# Fitting a minibinder to a C-type lectin domain from Capitella teleta

The site on this C-type lectin domain-containing protein from Capitella teleta poses a mixed chemical problem. A strand offers backbone groups that need hydrogen-bond partners, the neighbouring helical surface presents aromatic and aliphatic side chains, and polar loop residues lie at the rim. A 68-residue minibinder has to accommodate all of these in a single pose. Every structure and binding outcome here is a computed prediction, not a measurement.

Target sequence, possibly one domain of the protein: MGGSCYLINHDKLTWEEARENCKDVDADLASITGTNDQSYITALVKSMTGSSSYWTGGNDLDQESGWKWSDGSPFAYFYWADGEPNDAGGEEWCIEVETGKDAKWNDHHCTEPRASICKKSGV

Starting binder: SNMFAKTFKVRLEDLRDFDILAMKHKKPKMLIWFEVDLGEATVTVTIEDPSKEILDKMYDIVKKFAVN

Predicted starting complex, target first:
Amino acid sequence: MGGSCYLINHDKLTWEEARENCKDVDADLASITGTNDQSYITALVKSMTGSSSYWTGGNDLDQESGWKWSDGSPFAYFYWADGEPNDAGGEEWCIEVETGKDAKWNDHHCTEPRASICKKSGV
Amino acid sequence: SNMFAKTFKVRLEDLRDFDILAMKHKKPKMLIWFEVDLGEATVTVTIEDPSKEILDKMYDIVKKFAVN
């Protein structure tokens, strides 16, 4: 029985660079699979002052499968900010959270540099 | 190499000071893992080959706001 642990990286990195950073510490970009996950991330990013936008593990890089979490968690919980995600086909989008929007989700070009949130199981 | 590792129970307002410390001390790299549960917070700090300076700064944060 362990909770999740989170690490905040304020270096602005593309989504793929951010994921590799998390992998280097035996983690992945954070998944948000329910209200508990969302509450933890919201509390963390509201406590921080160094960044306003953070990559999560959410992505649609496999343009045929829809939204996925990079850590393989089920994608069944949603906390999108204004409007629906825009999966325009042929575009690669990733999910970020924004502190100014209560850590609600935005889809954003995966190549844009952002801070990031890593997640792993606690011990 | 020597690895420092320790876990502290802290207030949510203390997370900012830990985050700032980690942002400023990239060599040796200071990693902080945050847990938040039911309004409590726990930080687990690891530092490879820590200097006295970084340890002193970390403990200053904990002693100022310690909730033990």

In the starting model, the binder's second strand pairs with the target through a backbone hydrogen bond from Phe34 to target Tyr6. Next door, binder Trp33 lies against target Cys5, Tyr6, Leu7, Val25, Ala27, Cys118 and Lys120. The binder's first helix runs past target Ser47, Met48, Thr49 and His10. Each mutation is made in the binder and compared with the incumbent, the best design up to that point.

## K57R

When K57R is introduced, the predicted complex is about as tight as before. Position 57 sits in the binder's second helix, where neither lysine nor arginine makes a lasting contact with the target. The swap keeps the positive charge and apparently gives the interface nothing new. The starting design remains the incumbent.

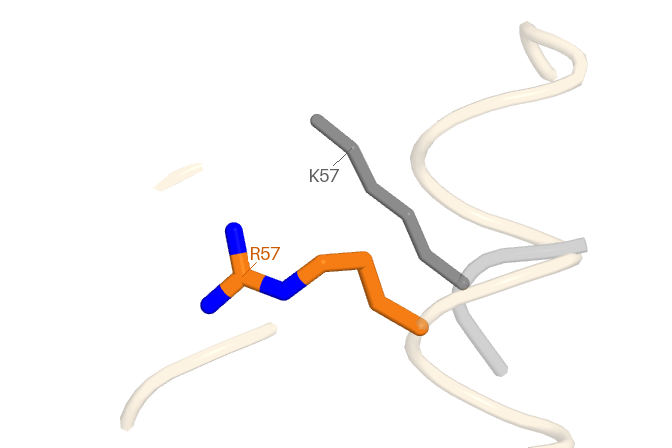
K57R, with the old side chain in gray and the new in orange; target residues, blue in these close-ups, are too distant to appear here. In every panel, a dashed line is a polar contact in that particular model; only those that persist from model to model count as bonds in the text.

## K26R

With K26R, predicted binding goes down sharply. Lys26, in a binder loop, forms a salt bridge with target Asp11, whereas the arginine mutant cannot be placed on the target with confidence. Charge is conserved, so the longer reach or broader head of arginine may be the difficulty, though no reliable structure shows this. Lysine stays.

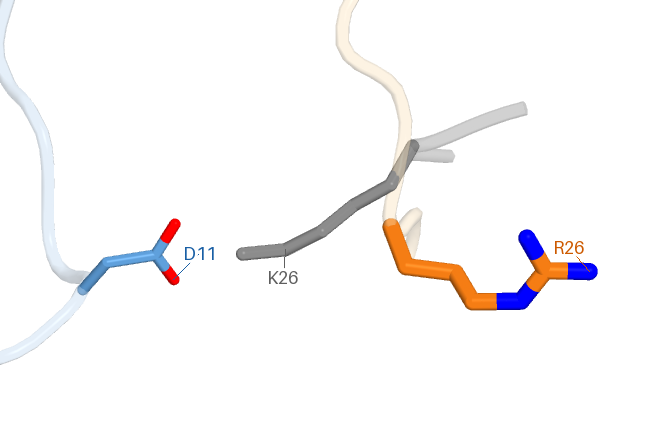
K26R beside target Asp11.

## E35I

Little or no effect on affinity is expected from E35I. Glu35, on the binder's second strand, rests against target Cys5, and isoleucine does the same. The contact seems to need only some side-chain bulk, with no role for the negative charge. The mutation is not kept.

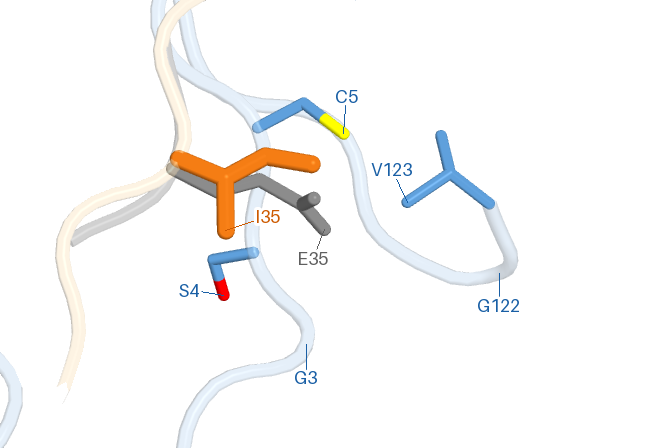
E35I with target Gly3, Ser4, Cys5, Gly122 and Val123.

## E35R

Against the incumbent, E35R roughly ties on predicted affinity. Arginine keeps the contact with target Cys5 and adds a hydrogen bond to the backbone of target Gly3. A bond to a probably mobile, solvent-exposed chain end may be worth little. Acidic, nonpolar and basic residues all perform alike here, and Glu35 remains.

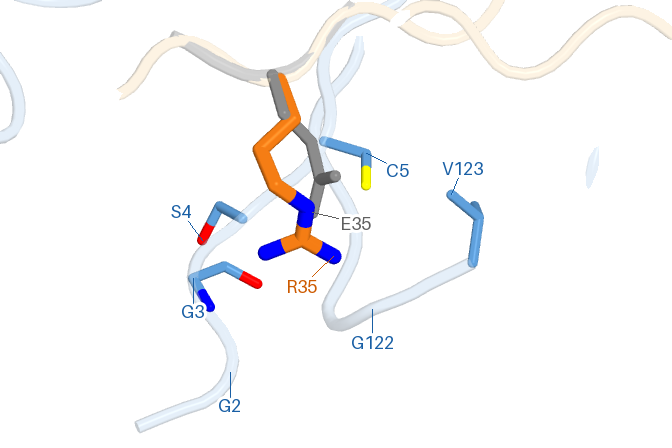
E35R with target residues including Gly3, Ser4 and Cys5.

## F34V

Predicted binding under F34V is essentially preserved. Phe34, on the pairing strand, fits its ring among target Ile8, Leu44 and Met48. Valine retains the backbone bond to target Tyr6 but reaches only Leu44 of that cluster. Binder Glu35 also leaves target Cys5, and binder Val36 leaves target Leu44. The strand pairing may be enough to sustain the pose, but the mutant offers no advantage and is dropped.

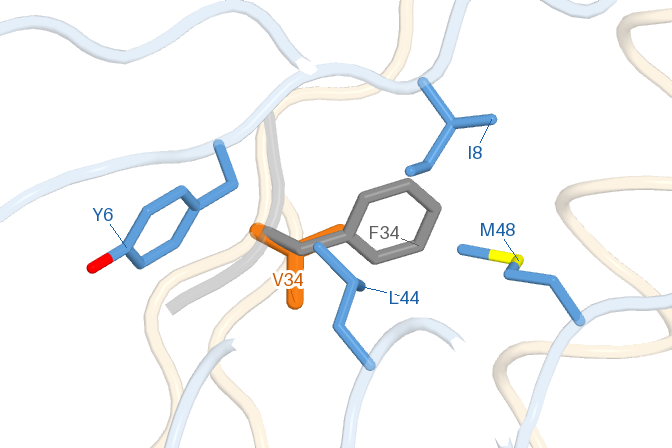
F34V among target Tyr6, Ile8, Leu44 and Met48.

## I32L

The model estimates that I32L greatly diminishes binding. Ile32, also on the second strand, only grazes target Tyr6 and Leu7, yet the leucine mutant has no dependable docked structure. Such light contacts do not explain the loss. One possibility is that isoleucine, whose β-branched side chain favors strands, helps hold the binding edge in shape. Ile32 is retained.

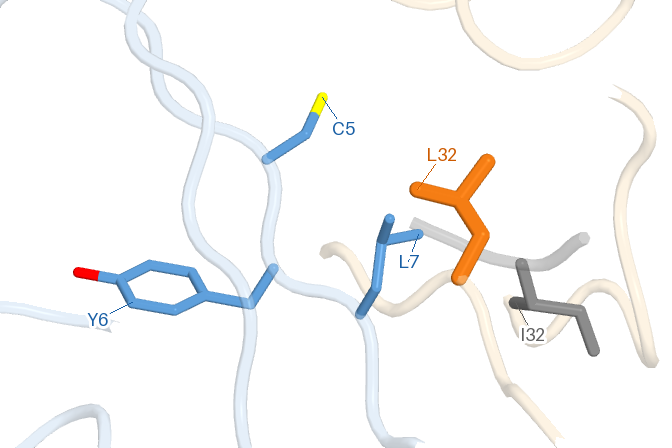
I32L near target Cys5, Tyr6 and Leu7.

## L15V

When L15V is introduced, the modelled complex is scarcely different in strength. Leucine and valine at this first-helix position both touch target Ser47. Elsewhere, binder Arg16 gains target Ser47 and binder Leu31 gains target Val25, while binder Asp19, Trp33 and Glu35 lose packing against target His10, Ala27 and Cys5, respectively. These shifts may roughly cancel, and the incumbent stands.

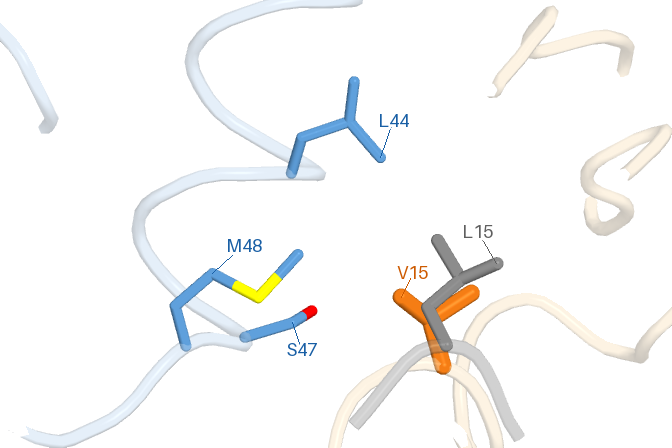
L15V facing target Leu44, Ser47 and Met48.

## L12I

With L12I, computed binding stays about where it was. Leu12, in the first helix, just brushes target Ser47, as does isoleucine. Moving the branch point preserves the size and nonpolar character of the side chain and leaves this marginal contact as it is. The mutation is not carried forward.

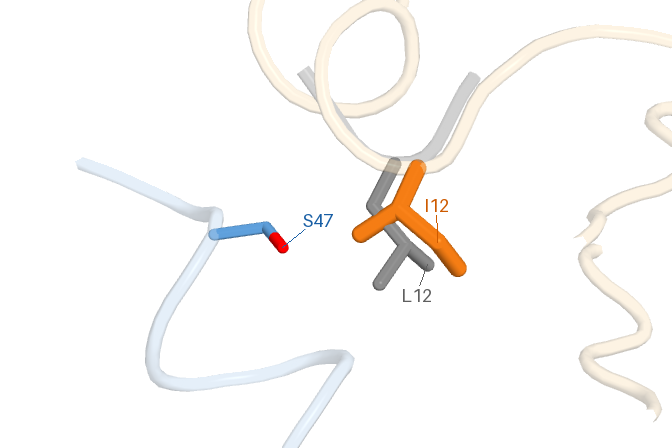
L12I next to target Ser47.

## L31D

The expected effect of L31D on affinity is detrimental. Leu31, on the second strand, lies against target Leu7, and aspartate still touches that residue. The likely cost is chemical: a carboxylate gives up some hydration beside a hydrocarbon side chain and gets no polar partner in return. Aspartate is also a poor strand former. Leucine stays.

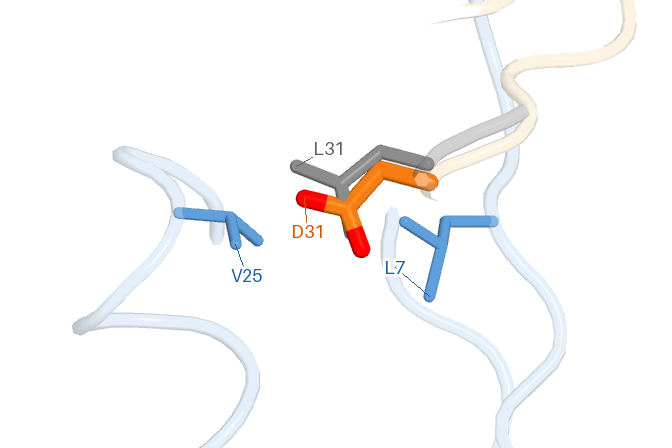
L31D with target Leu7 and Val25.

## L15H

Against the incumbent, L15H loses heavily on predicted affinity. The first-helix leucine contacts target Ser47, close to Leu44 and Met48, but the histidine mutant yields no trustworthy pose. Since valine is tolerated, a reasonable inference is that this spot accepts aliphatic side chains more readily than a rigid, polar ring. The mutant is set aside.

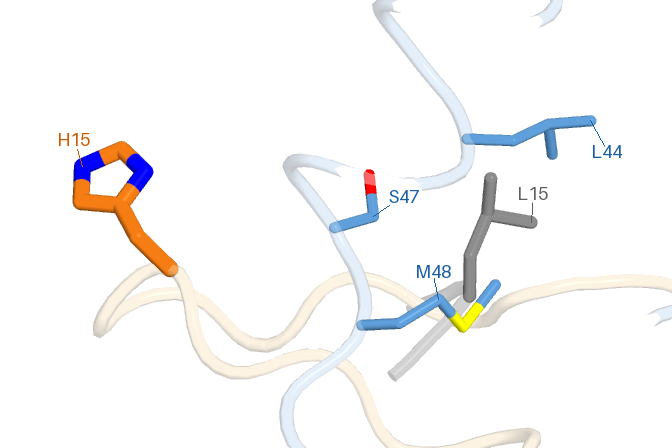
L15H superposed on the incumbent's pose, with target Leu44, Ser47 and Met48.

## F34M

Binding under F34M is predicted to be largely preserved. Methionine keeps the strand's backbone bond to target Tyr6 and the packing on target Ile8 and Leu44, but gives up target Met48. Binder Leu15 also loses target Ser47. A flexible nonpolar chain can apparently stand in for much of the ring, without improving on it. The starting design is still the incumbent.

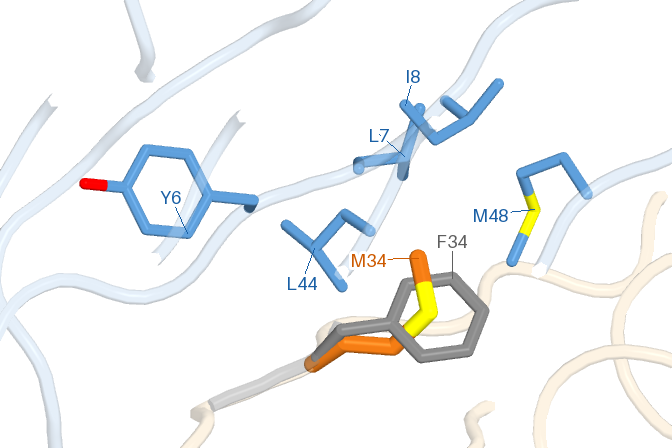
F34M with target Tyr6, Leu7, Ile8, Leu44 and Met48.

## A41G

The model estimates that A41G boosts binding. Position 41 is on the binder's third strand, and neither residue has a persistent target contact, so the effect appears indirect. Binder Leu15 gains target Leu44 and Met48, and binder Leu31 gains target Val25. Binder Asp19 stops packing on target His10, and binder Trp33 leaves target Cys118. Glycine's backbone freedom may let the binder settle better onto the nonpolar surface. A41G becomes the incumbent and is present in the mutants that follow.

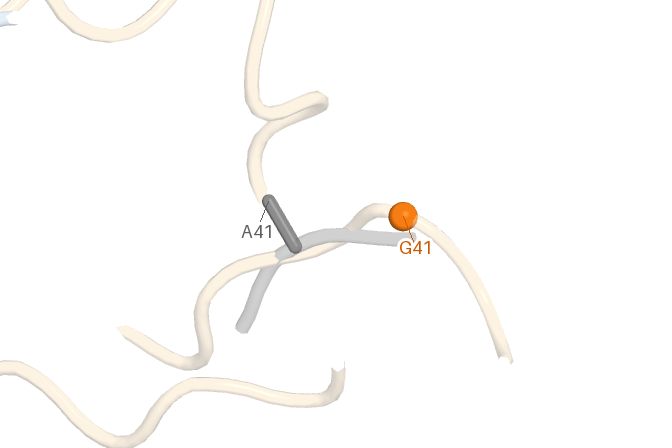
A41G with the two binders superposed and no target residue near enough to draw.

## F34I

When F34I is introduced, the predicted complex is weaker. Isoleucine holds the backbone bond to target Tyr6 and touches target Leu44, but loses target Ile8 and Met48, while binder Leu15 comes away from Leu44. At the rim, binder Lys29 gains a hydrogen bond to target Asn9 and a salt bridge with target Asp11, and binder Asp19 again packs on target His10. These gains apparently fail to compensate. Valine sheds the same contacts at position 34 without penalty, though before A41G, so lost packing alone is an incomplete explanation. Phe34 is kept.

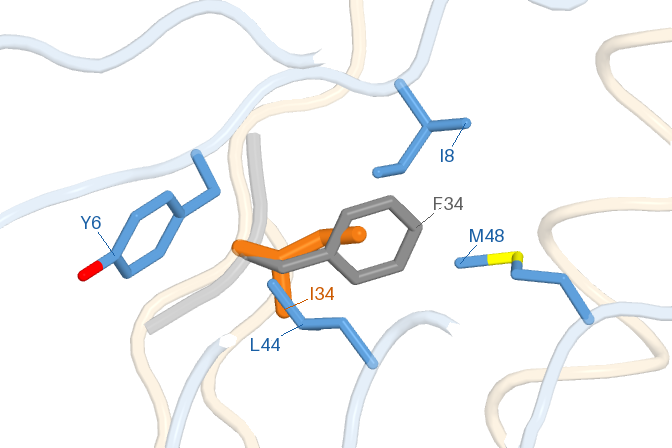
F34I among target Tyr6, Ile8, Leu44 and Met48.

## F34L

With F34L, predicted binding falls steeply. Where phenylalanine pairs with target Tyr6 and covers target Ile8, Leu44 and Met48, leucine leaves the binder without a credible placement. Nonpolar character alone is evidently insufficient. Side-chain shape may matter, or the Gly41 background may be less forgiving, and these mutants cannot separate the two ideas. The incumbent is unchanged.

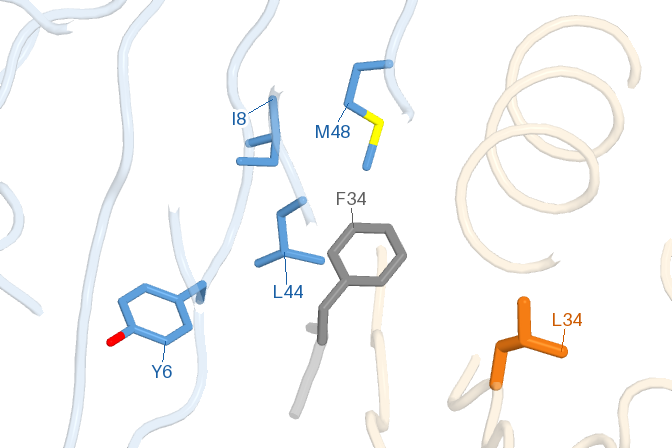
F34L superposed on the incumbent's pose, with target Tyr6, Ile8, Leu44 and Met48.

## V36Y

No appreciable effect on affinity is expected from V36Y. Val36, on the second strand, sits against target Tyr40 and Leu44. Tyrosine keeps both, adds target Ala43, and hydrogen-bonds to the backbone of target Tyr40 and Leu44. However, binder Leu15 loses target Leu44, and binder Leu38 loses target Ser39. The larger ring may gain its contacts at its neighbours' expense. Valine remains.

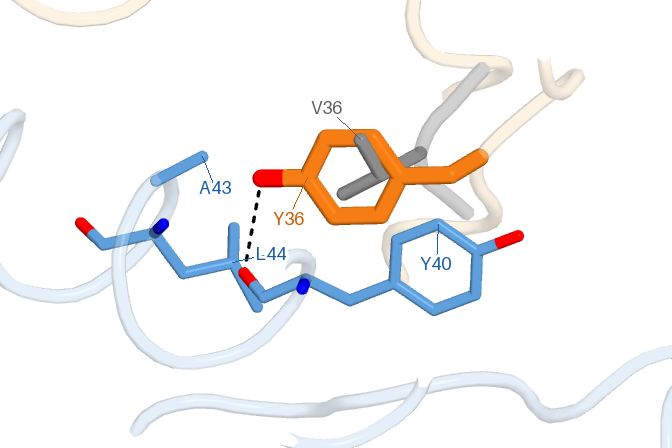
V36Y against target Tyr40, Ala43 and Leu44.

## L31M

Against the incumbent, L31M is about level on predicted affinity. Methionine covers target Leu7 and Val25 just as leucine does, although binder Leu15 loses target Leu44. Taken with the aspartate result, this suggests that the strand position needs a nonpolar side chain but has some latitude in shape. The mutation is not adopted.

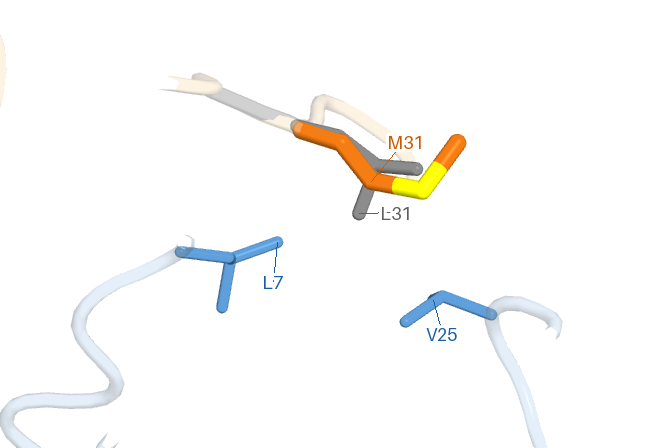
L31M with target Leu7 and Val25.

## L12V

Predicted binding under L12V is improved. In the first helix, Leu12 makes glancing contact with target Ala43 and Ser47, while valine only skims Ser47. Binder Leu15 also loses target Met48, so the contacts do not account for the gain. A smaller side chain may let the helix seat more comfortably, which would fit the neutral result for the leucine-sized isoleucine, although that mutant lacks A41G. L12V joins the incumbent.

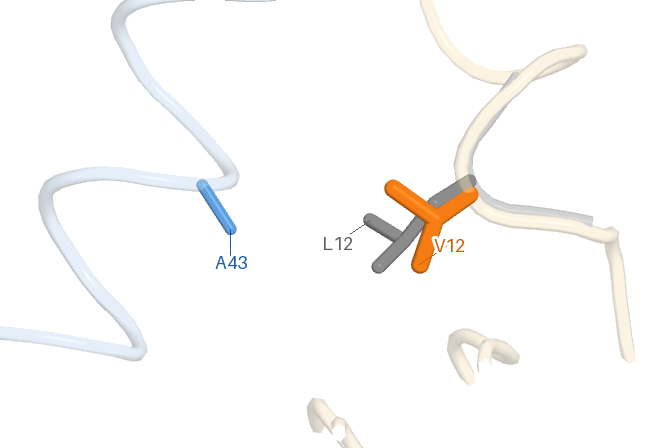
L12V near target Ala43.

## The resulting design

The best design is A41G+L12V. It has a confidently modelled interface and is predicted to bind far better than the starting binder, although both mutations trim side chains with little or no target contact.

Final binder: SNMFAKTFKVRVEDLRDFDILAMKHKKPKMLIWFEVDLGEGTVTVTIEDPSKEILDKMYDIVKKFAVN

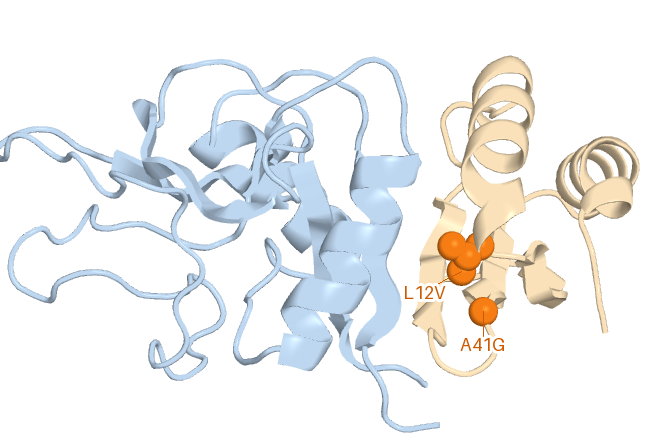
The whole final complex, with the target in pale blue, the binder in pale orange and the mutated positions as orange spheres.

## What this target wants

The predictions favor a binder strand that pairs with the backbone of target Tyr6 and presents nonpolar side chains along its length. Binder Phe34 covers target Ile8, Leu44 and Met48, and is the safest choice there. Valine and methionine are tolerated in the starting design, while isoleucine and leucine fare worse alongside Gly41. Binder Trp33 spans the surface from target Cys5 and Leu7 to Val25, Ala27 and Lys120, though its importance is inferred from contacts alone. Position 31 suits leucine or methionine over target Leu7 and Val25. Position 36 accepts valine or tyrosine against target Tyr40 and Leu44, and position 35 is permissive.

On the first helix, the models favor an aliphatic residue at 15, facing target Leu44 and Ser47, and the compact valine at 12. Polar contacts, also untested by mutation, complete the rim: binder Arg16 bonds to the backbone of target Lys46, and binder Asp19 to target His10. Away from the interface, glycine is preferred to alanine at 41.

The predictions argue against aspartate at 31 and histidine at 15, and against assuming that conservative swaps are safe. Ile32 and Lys26 are best left alone, even though neither is a prominent contact in the final model. Extra hydrogen bonds or salt bridges bring no predicted gain in the mutants that add them, so the nonpolar fit around the paired strand deserves priority.